Researcher: The target is the bacterial putative HTH-type transcriptional regulator YbaQ: MTIKRDDIDKRKVDFSDVRSGRRLPPVHPGEILRDEFLTPMGISVYELANAIKVPRSRTNDIVLGRRAITTDTAMRLGRYFGVSPEFWINLQARYDLDVADRTVRRRIEQEVAPRAA

The starting binder is a nanobody, numbered sequentially along its chain: EVQLVESGGGLVQPGGSLTLSCAASGFISEIYMMAWYRQAPGKKRELVAGIVIDWIEVYMDSVKGRFTISRDNAKNSVYLQMNSLRAEDTAVYYCATYVAISVDEDRPRPKLLWGQGTLVTVSS

In silico complex, binder last:
């Protein structure tokens, strides 16, 4: 997947972590679904959408990293693949925190002081 | 370049145990996910267990309570402890990892890399 110019400008992503080789970029749960489940198993997005009874457009947006995995979808994926729904929920939460760490962390730290020890 | 080296496969009796290990070498300072897959003859490759960012674990329902994945970040290694093995666990087990590959200077792309596999045979 190629990064577009607009994505860089819009997100204000700090690439210093990645260029040093210390951290991977935030990985959307949809990438894990695509690369760890669909591709190795030969399952198309269309086939998945039908199997889990989620609209094809919603399923495609998840795989492309445009849409979050909701609890409902996590339960459907867990049922279909025979894994815990918590796996998908935790992946989404980790992604959301990774993105927030790179976008809103400094503002939050400026606005909220730690509770005194 | 990044290489994955699996070891620990072999022949074991039903009810037995094995420990698979996989070491990642090369320029890897952080790994988003390390996982074990398996592929039995005539079947599609399937995720057995994985660990993401040291604390998010996934297991197939059929291996829960019998298999345990663990990770040693200092060695960039992952282990799969397999207990109470059954005939249906017979497969080639593959280690996989996400690593950053700098293909696009604007943003490196994570890439899933595969090991060559280690055979586990569960038979009397």
């Amino acid at each position: 997947m190629t990064i577009k110019r607009d994505d860089i400008d819009k997100r204000k992503v700090d690439f210093s972590d990645v260029r040093s080789g210390r951290r991977l970029p935030p990985v959307h749960p949809g990438e894990i679904l695509r690369d760890e489940f669909l591709t190795p198993m030969g399952i198309s997005v269309y086939e998945l959408a039908n199997a889990i009874k989620v609209p094809r457009s919603r399923t495609n947006d998840i795989v492309l990293g445009r849409r979050a995995i909701t609890t409902d979808t996590a339960m459907r994926l867990g049922r279909y693949f025979g894994v815990s729904p918590e796996f998908w929920i935790n992946l989404q939460a980790r992604y959301d925190l990774d993105v927030a760490d790179r976008t809103v962390r400094r503002r939050i730290e400026q606005e909220v002081a730690p509770r005194a020890a | 370049e990044v290489q994955l080296v699996e070891s620990g496969g072999g022949l074991v009796q039903p009810g037995g145990s094995l420990t698979l290990s996989c070491a990642a070498s090369g320029f890897i300072s952080e790994i988003y996910m390390m996982a074990w897959y398996r592929q039995a003859p005539g079947k599609k490759r399937e995720l057995v267990a994985g660990i993401v960012i040291d604390w998010i674990e996934v297991y197939m329902d059929s291996v829960k309570g019998r298999f345990t994945i663990s990770r040693d970040n200092a060695k960039n290694s992952v282990y799969l402890q397999m207990n109470s093995l059954r005939a249906e666990d017979t497969a080639v087990y593959y280690c996989a990892t996400y690593v950053a590959i700098s293909v696009d200077e604007d943003r490196p792309r994570p890439k899933l890399l595969w090991g060559q596999g280690t055979l586990v045979t569960v038979s009397s």

Where does it sit on the target?

Modeller: It covers a largely helical surface that includes the target's acidic D35 and E36, hydrophobic F37, F87 and L91, and basic R94. Beside these, a target loop presents L24, P25 and V27. All three CDR loops of the nanobody take part, as does some framework. The structures and binding effects discussed here come from computation, and none is an experimental result.

Researcher: What does V52M do in the binder's CDR2?

Modeller: Predicted affinity decreases. Valine rests against the target's L91, whereas the methionine design has no reliable placement. The longer side chain may fit poorly in a space suited to a compact one.

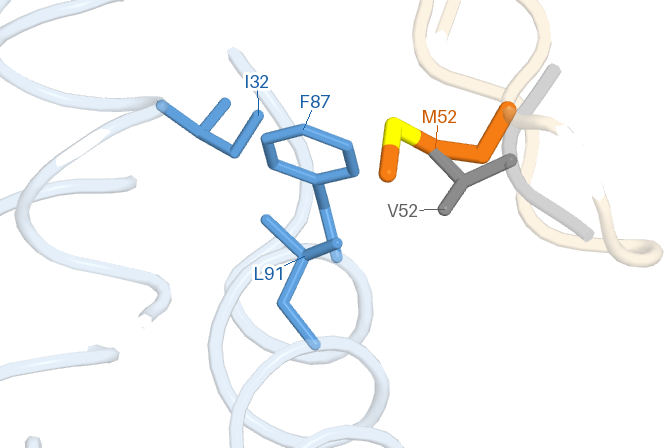
V52M near target I32, F87 and L91, with the old side chain gray, the new one orange and target residues blue. Each close-up shows one of several predicted models, with close polar atoms joined by dashes; only those that persist from model to model count as bonds in the text.

Researcher: And Y98T, in CDR3?

Modeller: It ranks about the same, so the parent sequence, meaning the best design so far, keeps tyrosine. Y98 lies against target I32, D35 and E36 and hydrogen-bonds to D35, while threonine hydrogen-bonds to E36. The binder shifts, its V52 gaining target F87 and its K44 losing both packing and a backbone hydrogen bond with target M41. These changes may roughly cancel.

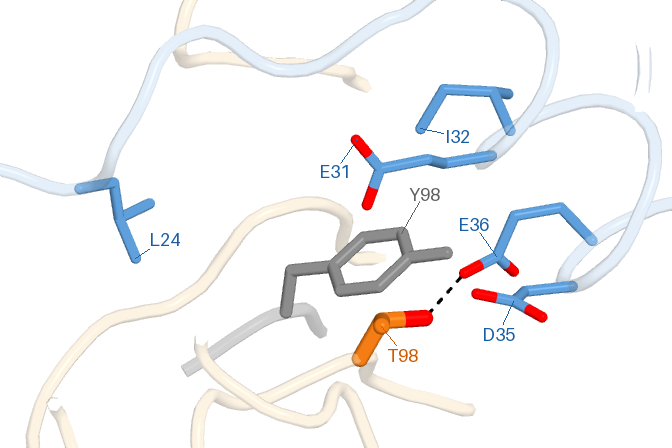
Y98T beside target I32, D35 and E36.

Researcher: How does E30W fare in CDR1?

Modeller: It underperforms in silico. The glutamate sits against the target's R23, and with tryptophan the binding arrangement becomes uncertain. Either the added bulk or the loss of negative charge beside an arginine could be responsible.

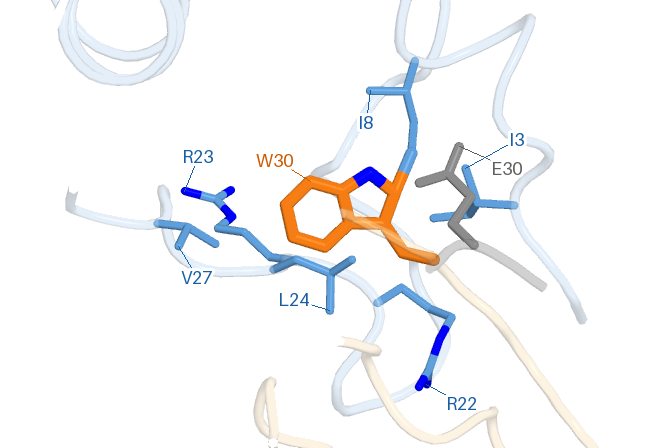
E30W with target R22, R23 and L24.

Researcher: What about Y32P in the same loop?

Modeller: That design is expected to be a much weaker binder. Tyrosine covers the target's L24 and V27, and no dependable complex emerges with proline. Proline removes the aromatic ring and restricts the backbone, and either could disturb this hydrophobic contact.

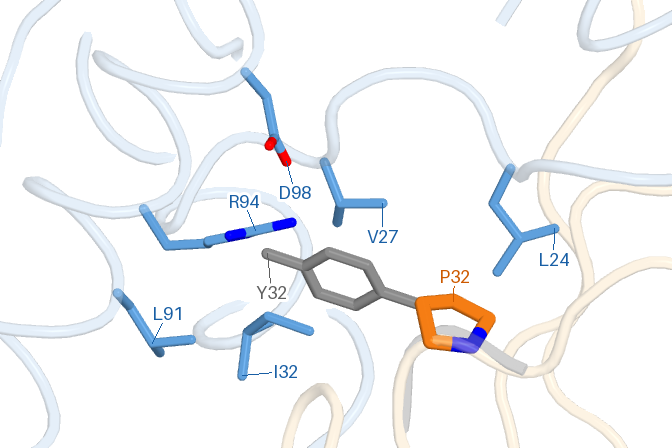
Overlay of Y32P near target L24, V27 and I32.

Researcher: What happens with A100L in CDR3?

Modeller: It ranks worse. Alanine touches the target's L24, but the leucine design cannot be placed with confidence. Although leucine is chemically a good partner for leucine, there may be room here only for a small side chain.

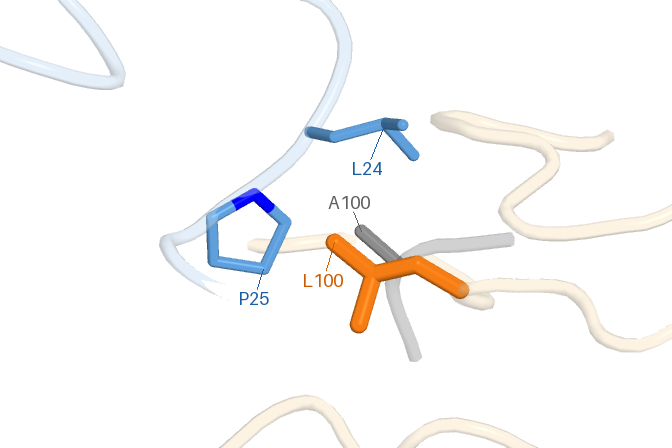
A100L next to target L24 and P25.

Researcher: And S29L, back in CDR1?

Modeller: Predicted affinity decreases sharply. Serine only grazes the target's R22, and leucine leaves the binder's position unresolved. So slight a contact does not explain so large a loss, though a small polar residue might help the loop keep its shape.

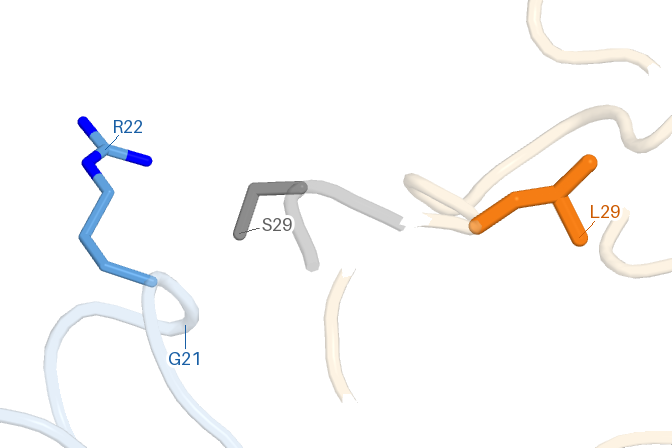
Overlay of S29L beside target G21 and R22.

Researcher: What does P110V do in CDR3?

Modeller: It is expected to give a weaker binder. Proline lies against the target's P25, and the valine design yields no trustworthy pose. Valine's short, branched side chain may match the surface of that target loop less well.

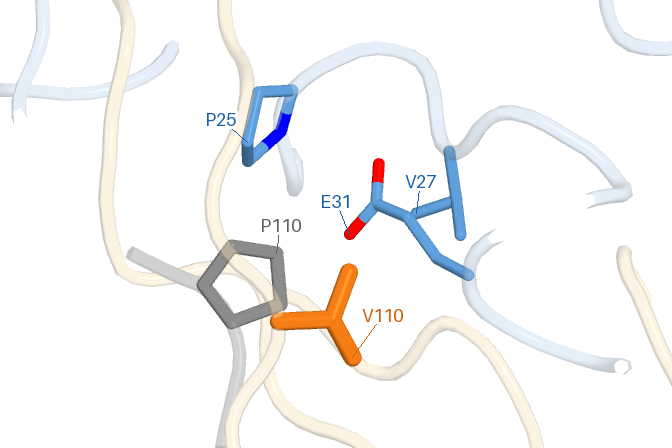
Overlay of P110V with target P25, V27 and E31.

Researcher: How does Y32N compare with the parent sequence?

Modeller: It ranks far worse. The ring that meets target L24 and V27 gives way to a small polar amide, and the docking becomes unreliable. Asparagine lacks proline's backbone restriction, so the missing ring is the likelier common cause.

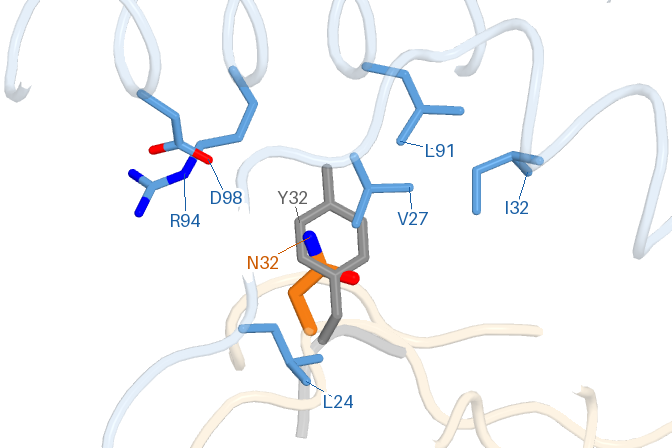
Overlay of Y32N among target L24, V27 and I32.

Researcher: What about R107S in CDR3?

Modeller: Predicted affinity increases greatly, and this design becomes the parent sequence. Neither arginine nor serine at 107 keeps a consistent contact with the target, but the binder's nearby R109 gains a salt bridge to target E31. The effect appears indirect. Removing a long, positively charged neighbour may let the loop settle with R109 facing the acid.

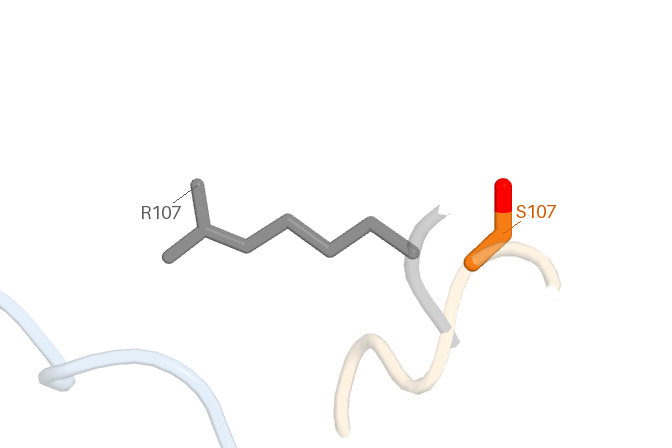
Overlay of R107S, with no target residue near enough to draw.

Researcher: With S107 in place, what does Y98R do?

Modeller: It underperforms the new parent sequence in silico. Tyrosine here contacts target I32 and D35, with a hydrogen bond to D35. Arginine forms salt bridges to target D35 and E36 but gives up I32. The pose moves, and although binder I56 gains target L91, binder Y32 loses target I32 and the bridge from binder R109 to target E31 disappears. Pairing charges locally seems to cost more elsewhere than it earns.

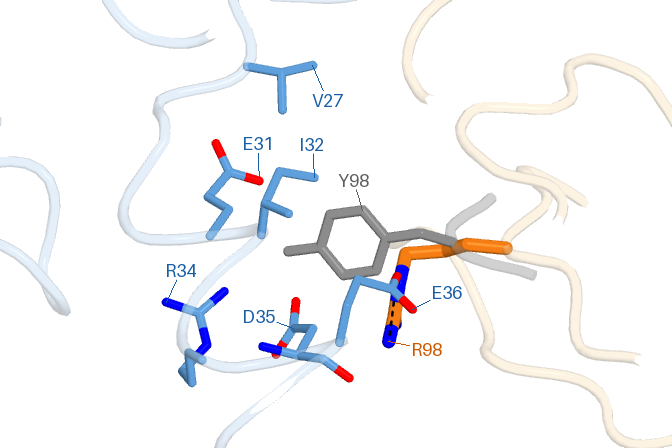
Y98R with target E31, I32, D35 and E36.

Researcher: And the substitution Y32D?

Modeller: Predicted affinity decreases steeply. In this parent sequence, tyrosine lies across target L24, V27 and I32, while aspartate gives no credible placement. A short, charged side chain is probably costly to bury against three hydrophobic residues.

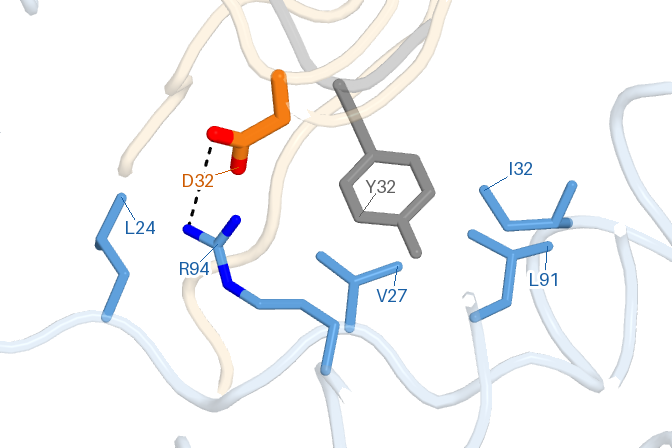
Y32D facing target L24, V27 and I32.

Researcher: How does D104Y fare in CDR3?

Modeller: Predicted affinity is essentially unchanged, and the substitution is not carried forward. Neither residue engages the target in a lasting way, so the added ring presumably finds nothing to rest on.

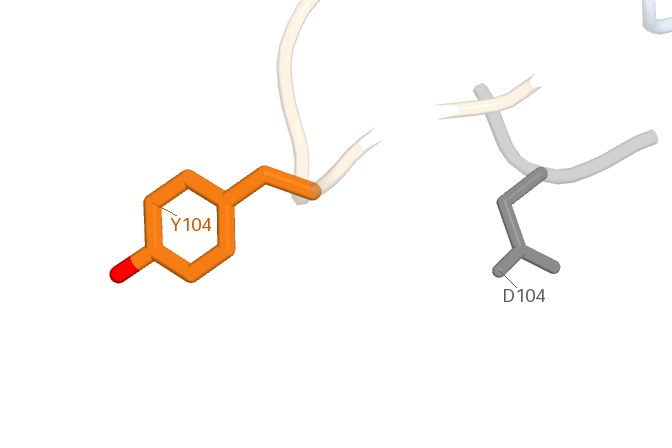
Overlay of D104Y, with no target residue within drawing range.

Researcher: What about E105G, next to it?

Modeller: That design ranks worse. Glutamate just brushes the target's R19, and glycine makes no persistent contact. The binder moves, and its E30 loses a hydrogen bond to the backbone of target L24. Glycine may loosen CDR3, but the local contacts say little about the cause.

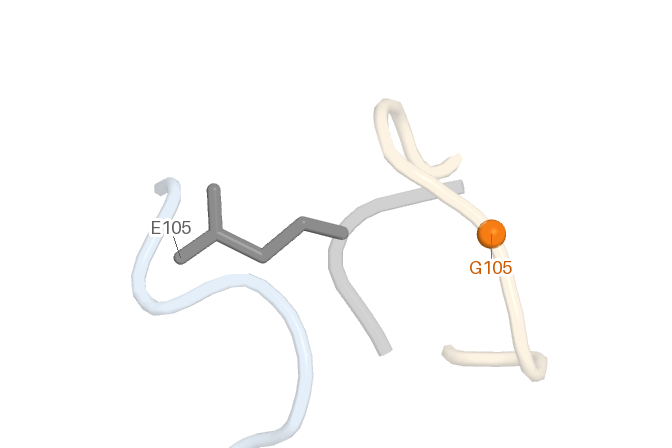
Overlay of E105G, with no target residue close enough to show.

Researcher: What happens with P110F?

Modeller: It outperforms the parent sequence in silico and is carried forward alongside R107S. Proline at this stage touches only target L24, whereas phenylalanine spans L24, P25 and V27. As the pose adjusts, binder M33 reaches target F87, and binder D54 packs and forms a salt bridge with target R94. In exchange, binder E30 loses its hydrogen bond to the target's L24 backbone, and binder V52 and W55 leave target L91 and N90, respectively. A broad ring plausibly covers this hydrophobic loop in a way valine cannot, although the valine design has a different parent sequence.

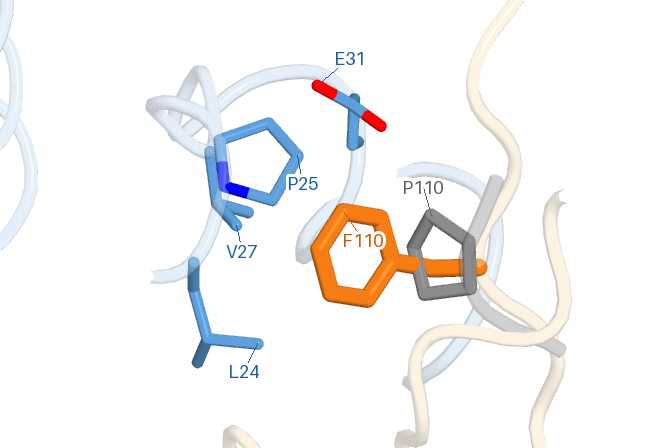
Overlay of P110F beside target L24, P25, V27 and E31.

Researcher: On that background, what does V58W do in CDR2?

Modeller: The design is expected to be a far weaker binder. Valine nestles against target V83 and F87, and with tryptophan the complex is poorly defined. Both side chains are hydrophobic, which points to size or shape as the likely problem.

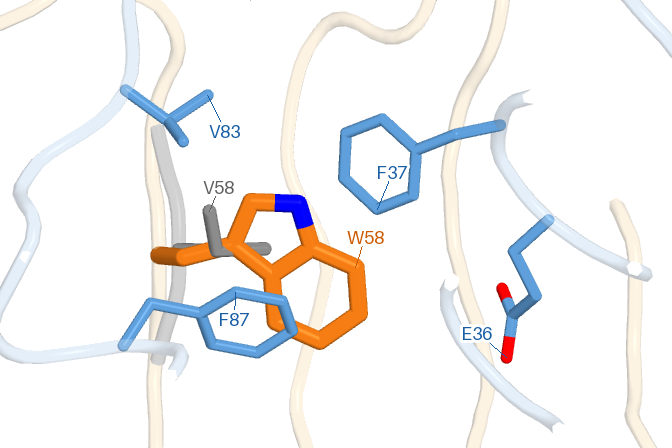
Overlay of V58W near target F37, V83 and F87.

Researcher: How about Y32Q?

Modeller: It ranks much worse. Tyrosine now contacts target R94 as well as L24, V27 and I32, and the glutamine design has no well-supported pose. Glutamine reaches further than asparagine, but a flexible amide apparently still cannot replace a flat aromatic face.

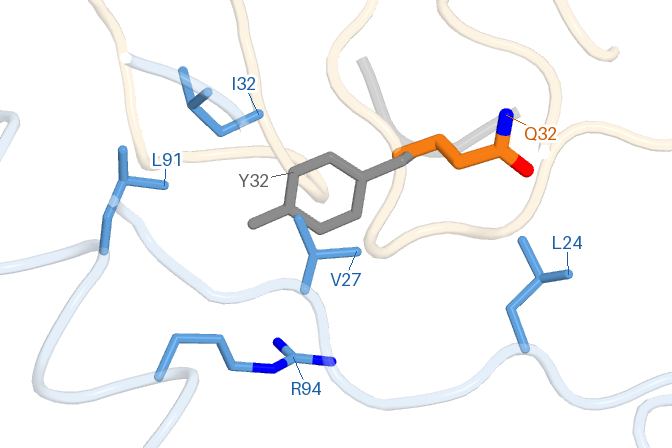
Y32Q among target L24, V27, I32 and R94.

Researcher: And Y32D, now that F110 is present?

Modeller: It again underperforms by a wide margin in silico. Without the tyrosine against target L24, V27, I32 and R94, the binder's placement is uncertain. Aspartate could in principle pair with that arginine, but the otherwise hydrophobic surroundings seem to matter more.

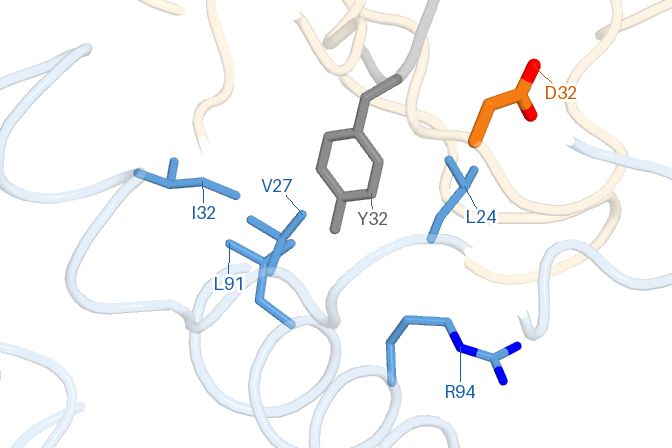
Y32D with target L24, V27, I32 and R94.

Researcher: What does Y98W do?

Modeller: Predicted affinity decreases substantially. Tryptophan keeps tyrosine's packing against target I32, D35 and E36, with the hydrogen bond moving from D35 to E36. However, the binder shifts, its M33 leaves target F87, and its D54 loses both packing and the salt bridge with target R94. The larger ring may be accommodated at the expense of other parts of the interface.

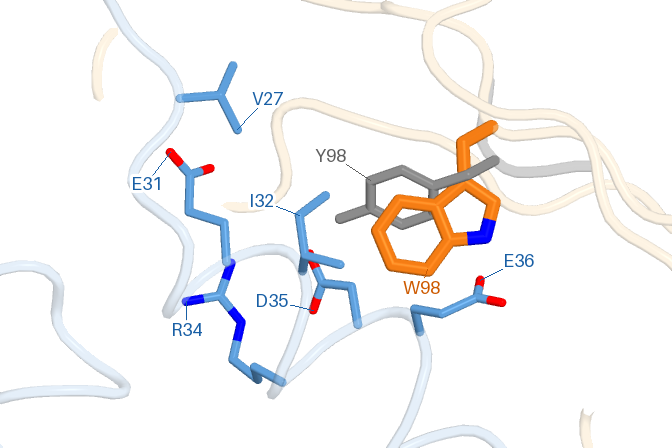
Y98W beside target I32, D35 and E36.

Researcher: Which design comes out best overall?

Modeller: The one carrying R107S and P110F, which ranks far better than the start and has a moderately confident predicted interface. Its sequence is: EVQLVESGGGLVQPGGSLTLSCAASGFISEIYMMAWYRQAPGKKRELVAGIVIDWIEVYMDSVKGRFTISRDNAKNSVYLQMNSLRAEDTAVYYCATYVAISVDEDSPRFKLLWGQGTLVTVSS

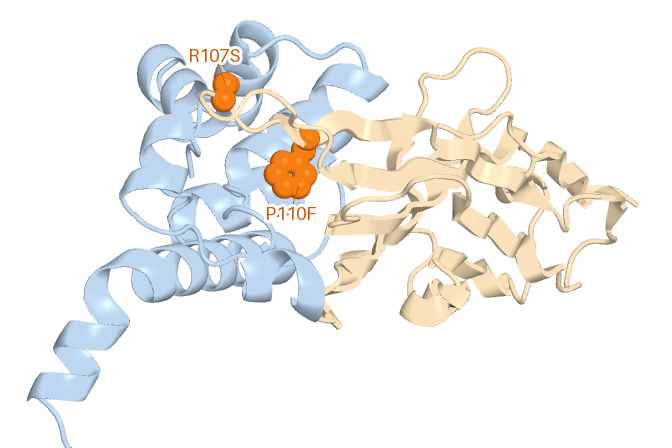
The whole final complex, with the target pale blue, the binder pale orange and the side chains of binder S107 and F110 as orange spheres.

Researcher: So what does this target want from a binder?

Modeller: The predictions favor aromatic side chains over the target's hydrophobic L24, P25 and V27, supplied by binder Y32 and F110. Proline, asparagine, aspartate and glutamine at 32 all rank far worse than tyrosine. Around target V83, F87 and L91, they favor compact hydrophobic residues in CDR2, with I56 and V58 making contacts and valine preferred to methionine at 52. Binder D54 complements the charge of target R94.

At the target's acidic D35 and E36, binder Y98 and framework Y37 combine packing with hydrogen bonds. Threonine is about as good at 98 in the starting design, while arginine and tryptophan rank worse in later ones. Binder L47 against target F37 and the backbone hydrogen bond from binder D61 to target G82 extend the modelled interface, though no substitution probes them or Y37. Away from direct contact, the predictions strongly favor serine over arginine at binder position 107.

They argue against extra bulk at binder positions 29, 30, 52, 58 and 100, against glycine at 105 and valine at 110, and against gaining a local salt bridge or hydrogen bond at the price of several contacts elsewhere.